Mutating a minibinder against an NlpC/P60 family protein

The target is an NlpC/P60 family protein from Bacillota, or possibly one domain of it.

Target sequence: MEKMTENMIHWAESKLGSTEYAGWCLSFIEDALEISNGIEIFGGDSAKESCEMYYDAIQTGVPERGAFVFYDCLCPSENGPVGWGHCGISLGDGRVIHAWDIVRIDDYLAIEKLTALTGDHPKYLGWVALERVLSQKPIM

Starting binder: QESKAKQFRKAFEEGKVKNVAELKEFFRKFMEENPDLSEEEKEKIRKVYRLMKRYFQAIKRGRSPAVVRAILRALRRQ

This is the structural model for those sequences.
């Protein structure tokens, strides 16, 4: 577990400043876990849906290192804004690495001050331990 | 002779997989039916799977046509 967590975070940090994942916050954190560890997990199709999938294990407060961190947020969509959400990976010290306009590190509550293209601001929902994410039997 | 990654992508090109749920099940079965693949071959298939997944997610989430076209271009390069 600790090795997988550190693999994921090191991979995510290698992307700092990149625009590659702009608009793909869930893909960023899933790619970080999957590519760095040679696995495939079956999360939701958006940050919102992944949060719903893991909701039995959602915790509040300062996220533990390696946790998936979730926010409500209205995102652009063809038929007007939709709450597809936002997400990131906890660094364990109150900081979150996430793909916004670039891959960046922000305090987990400072993320609520960011402004989406819809004009909305992320609203902190909580975090899910990496153990819960991995409990869905990844494909090797 | 076709690589396994190209065989996997063919389901997408032929329209046999219609959404993420079907894609996940197709991927699961494909990997189970091909247990002897090298790690290199598995990672090629995973790259294609992740792009196909992103395509269906883009459609579901109402992403712009430009976003969808970029994903399709990336798929063709695989």

All structures and outcomes here come from computation, and none has been measured experimentally.

A58E changes an alanine on the binder's third helix that rests against the target's Trp24. Predicted binding deteriorates sharply versus the starting design, which stays the incumbent. The mutant cannot be placed reliably, so there are no new contacts to read. Glutamate is probably too large for this spot, and burying its charge may add to the cost.

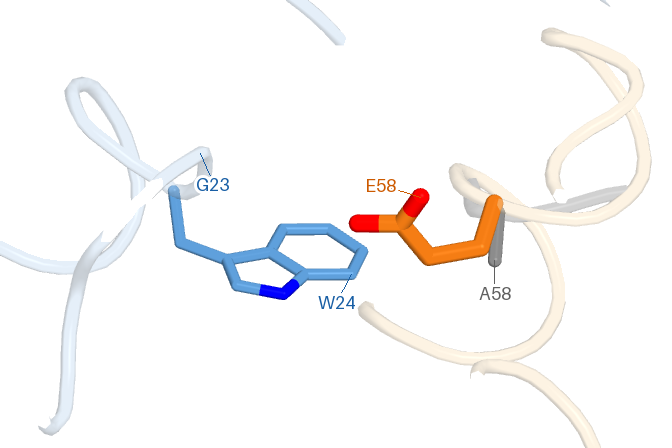
A58E laid onto the earlier pose near target Gly23 and Trp24, with the old side chain gray, the new one orange and target residues blue. Throughout, dashed lines are the polar contacts of just the one model drawn; the discussion ignores those that don't recur across predictions.

I71F replaces a helix 4 isoleucine that also touches target Trp24. It seems to hurt modelled binding badly. Phenylalanine still meets Trp24, but binder Arg61 loses its backbone hydrogen bonds to target Ser77 and Trp84, while new polar contacts form with target Asp45. The larger ring may shift how the binder sits.

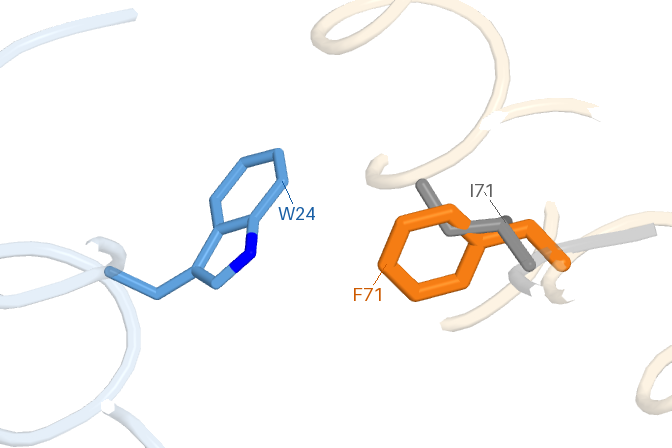
I71F beside target Trp24.

F27I swaps out a helix 2 phenylalanine lying against target Glu40 and Ile139. This mutant is predicted to bind far less avidly than the incumbent. Isoleucine makes no lasting contact, and binder Arg50 loses its salt bridges to target Glu34 and Glu40. The shorter, branched side chain probably cannot span the gap the ring fills.

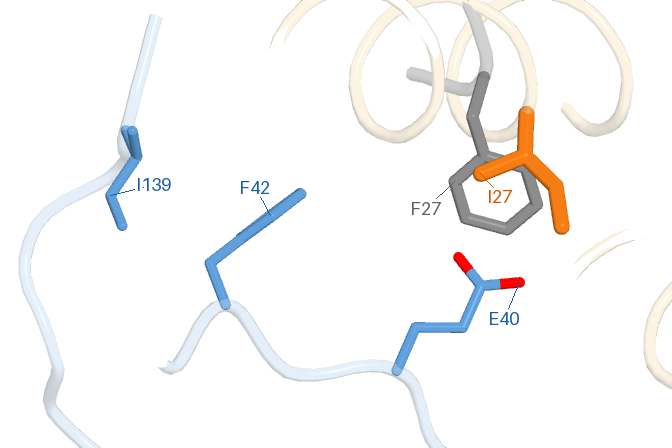
F27I with target Glu40, Phe42 and Ile139.

R61W alters a helix 3 arginine that leans on target Trp84 and makes backbone hydrogen bonds to it and Ser77. The predicted call is no real change. Tryptophan touches target Ser46, Glu49, Val82 and Trp84, keeps the Ser77 bond and trades the Trp84 bond for one to Asp45's backbone. The broader contact apparently brings no net benefit, and Arg61 stays.

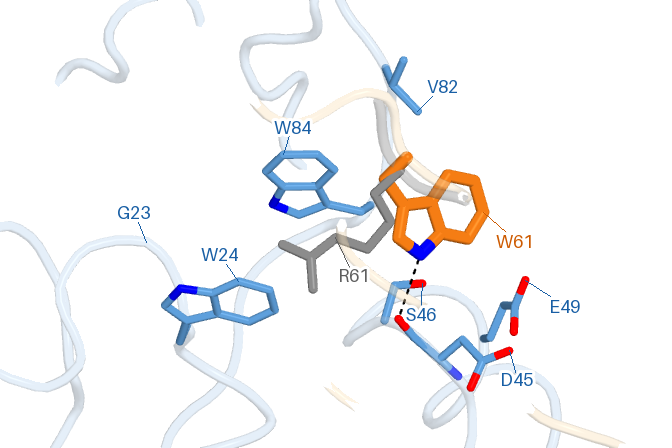
R61W among target Asp45, Ser46, Glu49, Val82 and Trp84.

A58Y puts an aromatic ring in place of the helix 3 alanine touching target Trp24. Computed binding falls steeply against the incumbent. Tyrosine keeps that contact, but binder Arg54 moves from Trp24 to target Ser27, and helix 2 loses contacts too. As with glutamate, crowding is the likely problem.

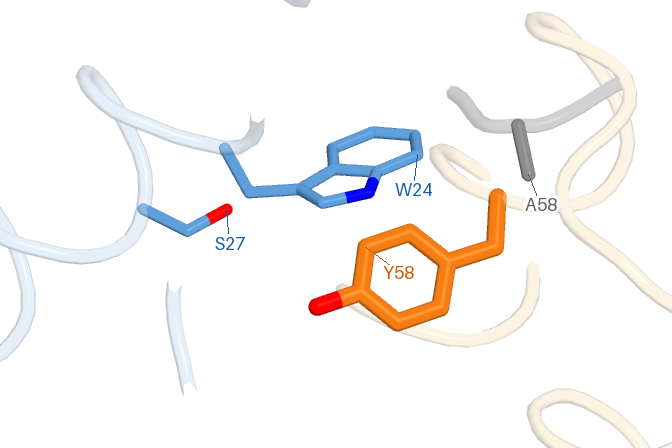
A58Y near target Trp24 and Ser27.

R50I removes a helix 3 arginine that forms salt bridges with target Glu34 and Glu40 and touches Ile35. In the prediction, this looks very damaging. No trustworthy bound arrangement emerges. Presumably this acidic patch needs a long, positive partner, and isoleucine offers neither reach nor charge.

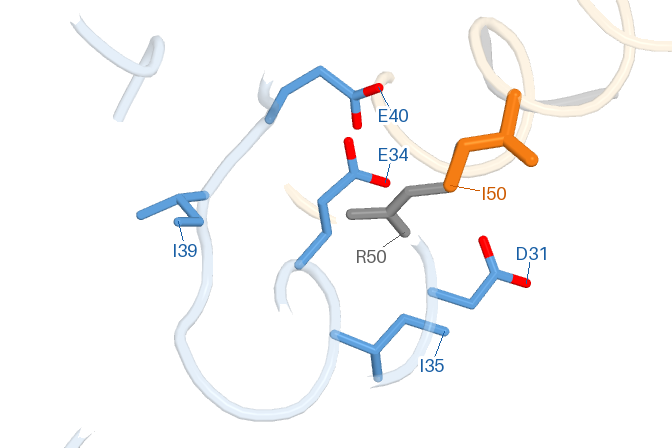
R50I laid onto the earlier pose near target Glu34, Ile35 and Glu40.

V20S changes a helix 2 valine sitting against target Asp45. The mutant is expected to bind more avidly than the incumbent and takes its place. Serine hydrogen bonds to Asp45 and touches target Phe42. Among other shifts, binder Gln57 moves its hydrogen bond from Asp45 to target Ser27, and binder Lys53 gains one to the backbone of target Ile41. A hydroxyl likely suits the carboxylate better than valine's methyl groups do.

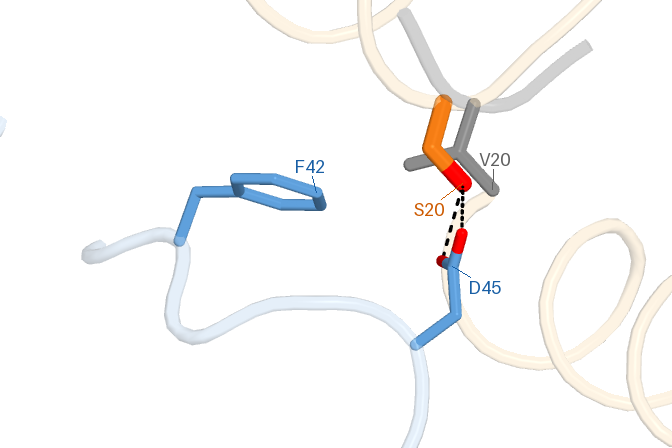
V20S with target Phe42 and Asp45.

R61Q is made with Ser20 in place, where binder Arg61 touches target Ser46 and Trp84 and hydrogen bonds to Gly23, Ser77 and Trp84. The prediction is essentially unchanged binding, so arginine stays. Glutamine bonds to the target backbone at Asp45 instead of Gly23 and keeps the rest. The retained bonds use the binder's backbone, which may explain the tolerance.

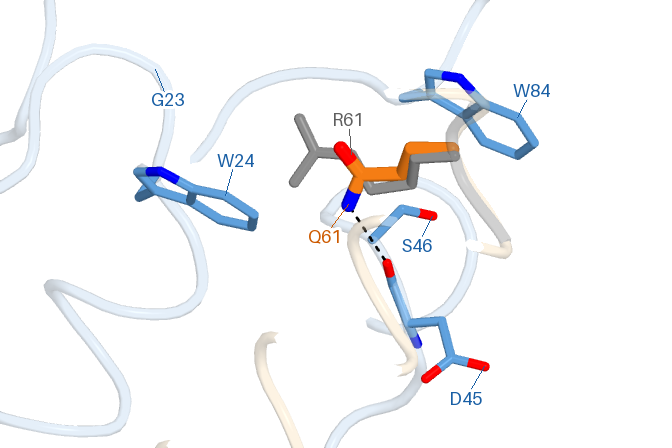
R61Q among target Gly23, Asp45, Ser46 and Trp84.

K60N shortens a helix 3 lysine that lies along target Asp45 and Glu49, forming salt bridges with both. Predicted binding deteriorates versus the incumbent. Asparagine touches and hydrogen bonds to Asp45 but no longer reaches Glu49. Lost reach and packing may matter here as much as lost charge, or more.

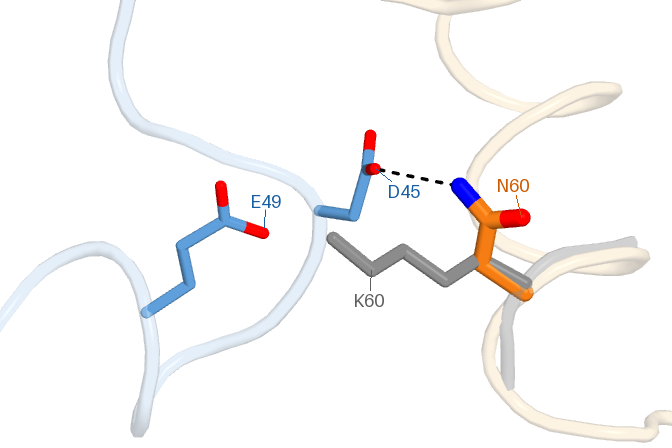
K60N beside target Asp45 and Glu49.

A21Q lengthens a helix 2 alanine with no persistent target contact. It seems neutral for modelled binding and is not kept. Glutamine finds no partner either, probably because the position lies away from the interface.

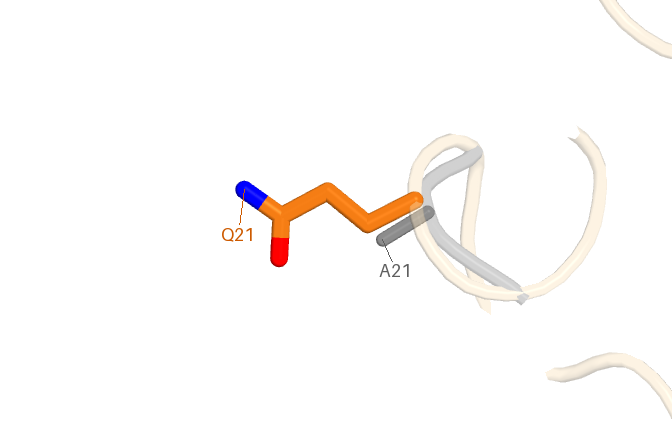
A21Q, with no target residue close enough to draw.

Y49H replaces a helix 3 tyrosine that rests on target Glu40. This mutant is predicted to bind more tightly and becomes the incumbent, carrying Ser20 along. Histidine keeps that contact, adds a hydrogen bond to Glu40 and touches target Phe42. Binder Met31 now meets target Ile139, while binder Lys60 gains target Trp84 and loses its Asp45 salt bridge. The smaller ring plausibly puts a donor where the carboxylate can use it.

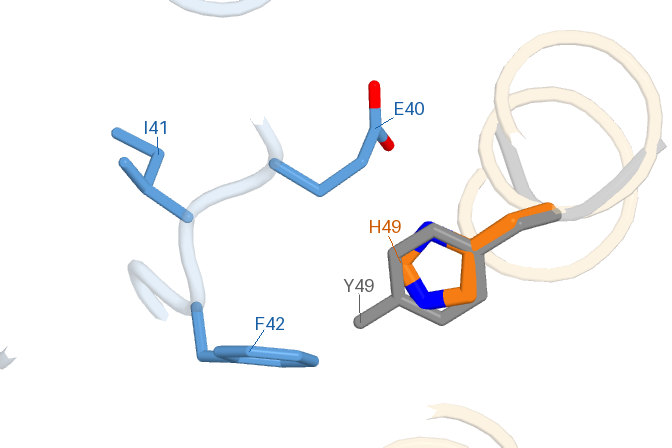
Y49H with target Glu40, Ile41 and Phe42.

R63F changes a loop arginine that touches target Trp24 and hydrogen bonds to the backbone of Gly23. The computed verdict is little effect on binding, and arginine stays. Phenylalanine loses the bond but still covers Trp24, which gains binder Ala58 as a contact and loses Val67. Either side chain apparently supplies enough packing.

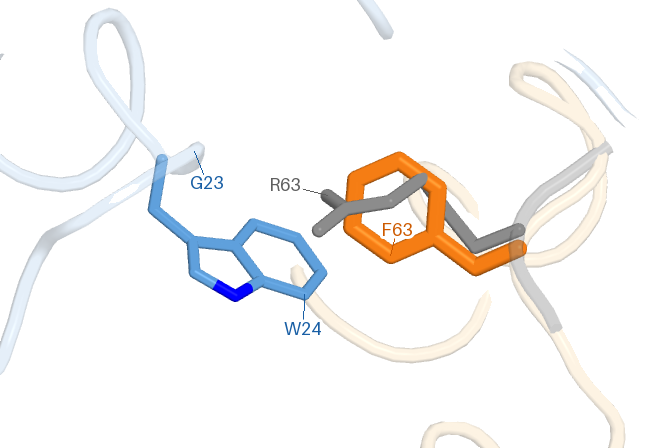
R63F near target Gly23 and Trp24.

K60F replaces the helix 3 lysine, which now touches target Asp45 and Trp84 and pairs with Glu49. Predicted binding holds steady, leaving the incumbent in place. Phenylalanine lies against the same residues without a salt bridge, suggesting that a large enough side chain can do without the charge.

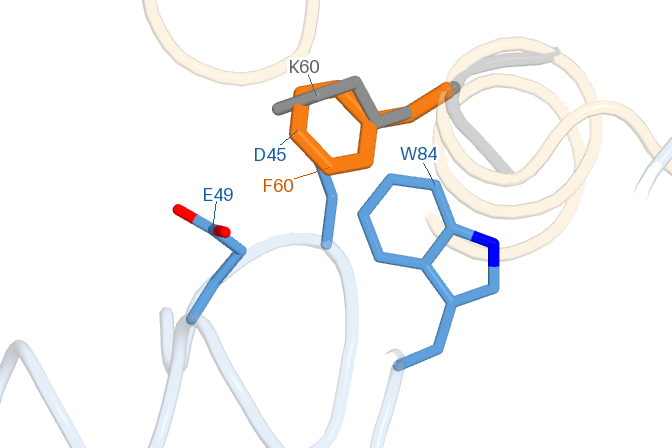
K60F among target Asp45, Glu49 and Trp84.

R54W exchanges a helix 3 arginine that lies against target Trp24 and forms a salt bridge with Asp31. It appears to hurt computed binding severely. Tryptophan touches target Tyr21 and Trp24, but the salt bridge is gone. Aromatic contact probably cannot replace that charge pair, and the bulk may also fit poorly.

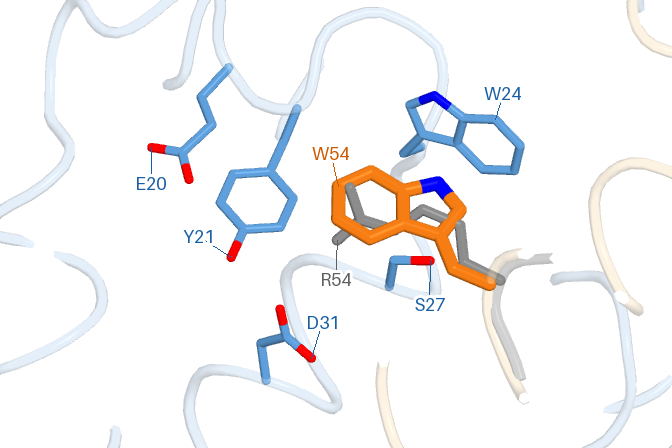
R54W with target Tyr21, Trp24 and Asp31.

K60P returns to the helix 3 lysine contacting target Asp45, Glu49 and Trp84. The mutant is expected to bind much less avidly than the incumbent. Proline holds no stable contact, and binder Lys53 and Gln57 lose their hydrogen bonds to target Ile41 and Ser27. Lacking a backbone NH, proline likely distorts the helix as well as shortening the side chain.

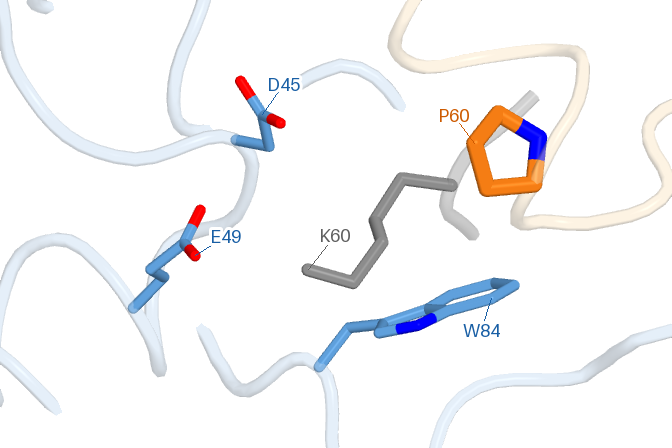
K60P near target Asp45, Glu49 and Trp84.

K24A trims a helix 2 lysine that touches target Phe42. The predicted call is no appreciable difference, so lysine stays. Alanine still meets Phe42, although binder His49 no longer does. The lysine's charged tip seems to contribute little.

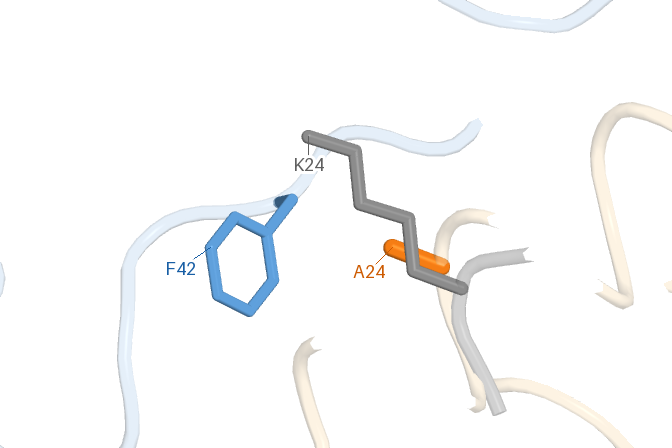
K24A beside target Phe42.

G62V adds a side chain to a loop glycine whose backbone hydrogen bonds to that of target Glu78. Modelled binding stays level with the incumbent, which is retained. Valine keeps the bond and adds packing against Glu78, while binder Arg61 loses its bonds to target Gly23 and Ser77. The gain and losses may cancel.

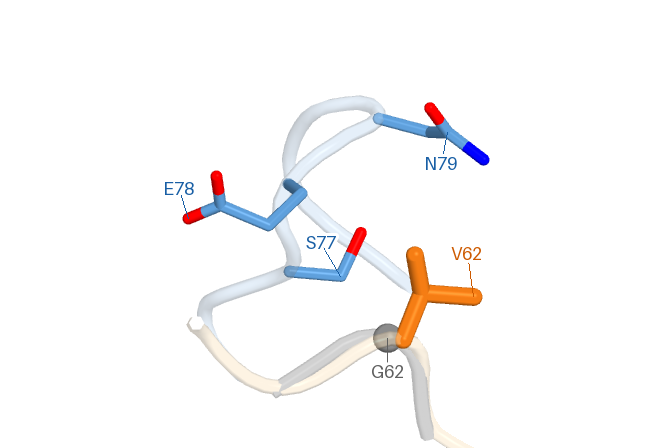
G62V with target Ser77, Glu78 and Asn79.

R28E reverses the charge of a helix 2 arginine resting on target Ile139. It looks neutral for predicted binding and is not adopted. Glutamate also touches Ile139, and target Phe42 trades binder His49 for Ser20 as a contact. The Ile139 contact probably relies on the side chain's carbon stem, whatever its charge.

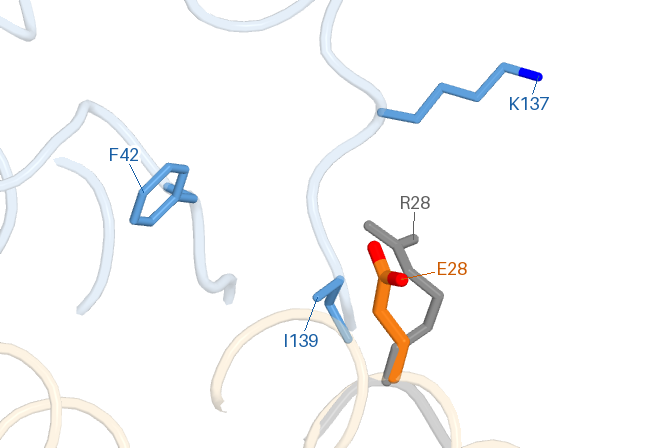
R28E near target Phe42, Lys137 and Ile139.

The best design carries V20S and Y49H. Its interface is modelled with confidence, and it is predicted to bind far better than the start.

Final binder: QESKAKQFRKAFEEGKVKNSAELKEFFRKFMEENPDLSEEEKEKIRKVHRLMKRYFQAIKRGRSPAVVRAILRALRRQ

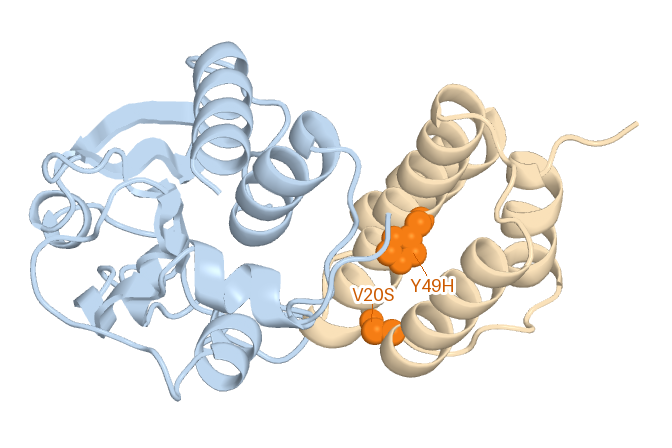
The final complex, with the target pale blue, the binder pale orange and the V20S and Y49H side chains as orange spheres.

The predictions favor a binder that meets this target's acidic residues with well-placed donors and positive charges. Ser20 serves target Asp45, His49 and Arg50 serve target Glu40, and Arg54 pairs with target Asp31. They also favor keeping the ring of binder Phe27 against target Glu40 and Ile139. Beside target Trp24, they prefer a small Ala58 and an aliphatic Ile71. Binder position 60 appears to need reach, which lysine or phenylalanine supplies.

Binder positions 21, 24, 28, 61, 62 and 63 tolerate the mutations tried, with no predicted gain even where contacts are added. Binder Met31, Arg46, Lys53, Gln57 and Val67 also touch the target, but their importance is untested. The changes to avoid, by these predictions, are extra bulk at 58 or 71, loss of the ring at 27, hydrophobic replacements for Arg50 or Arg54, and a short side chain or proline at 60.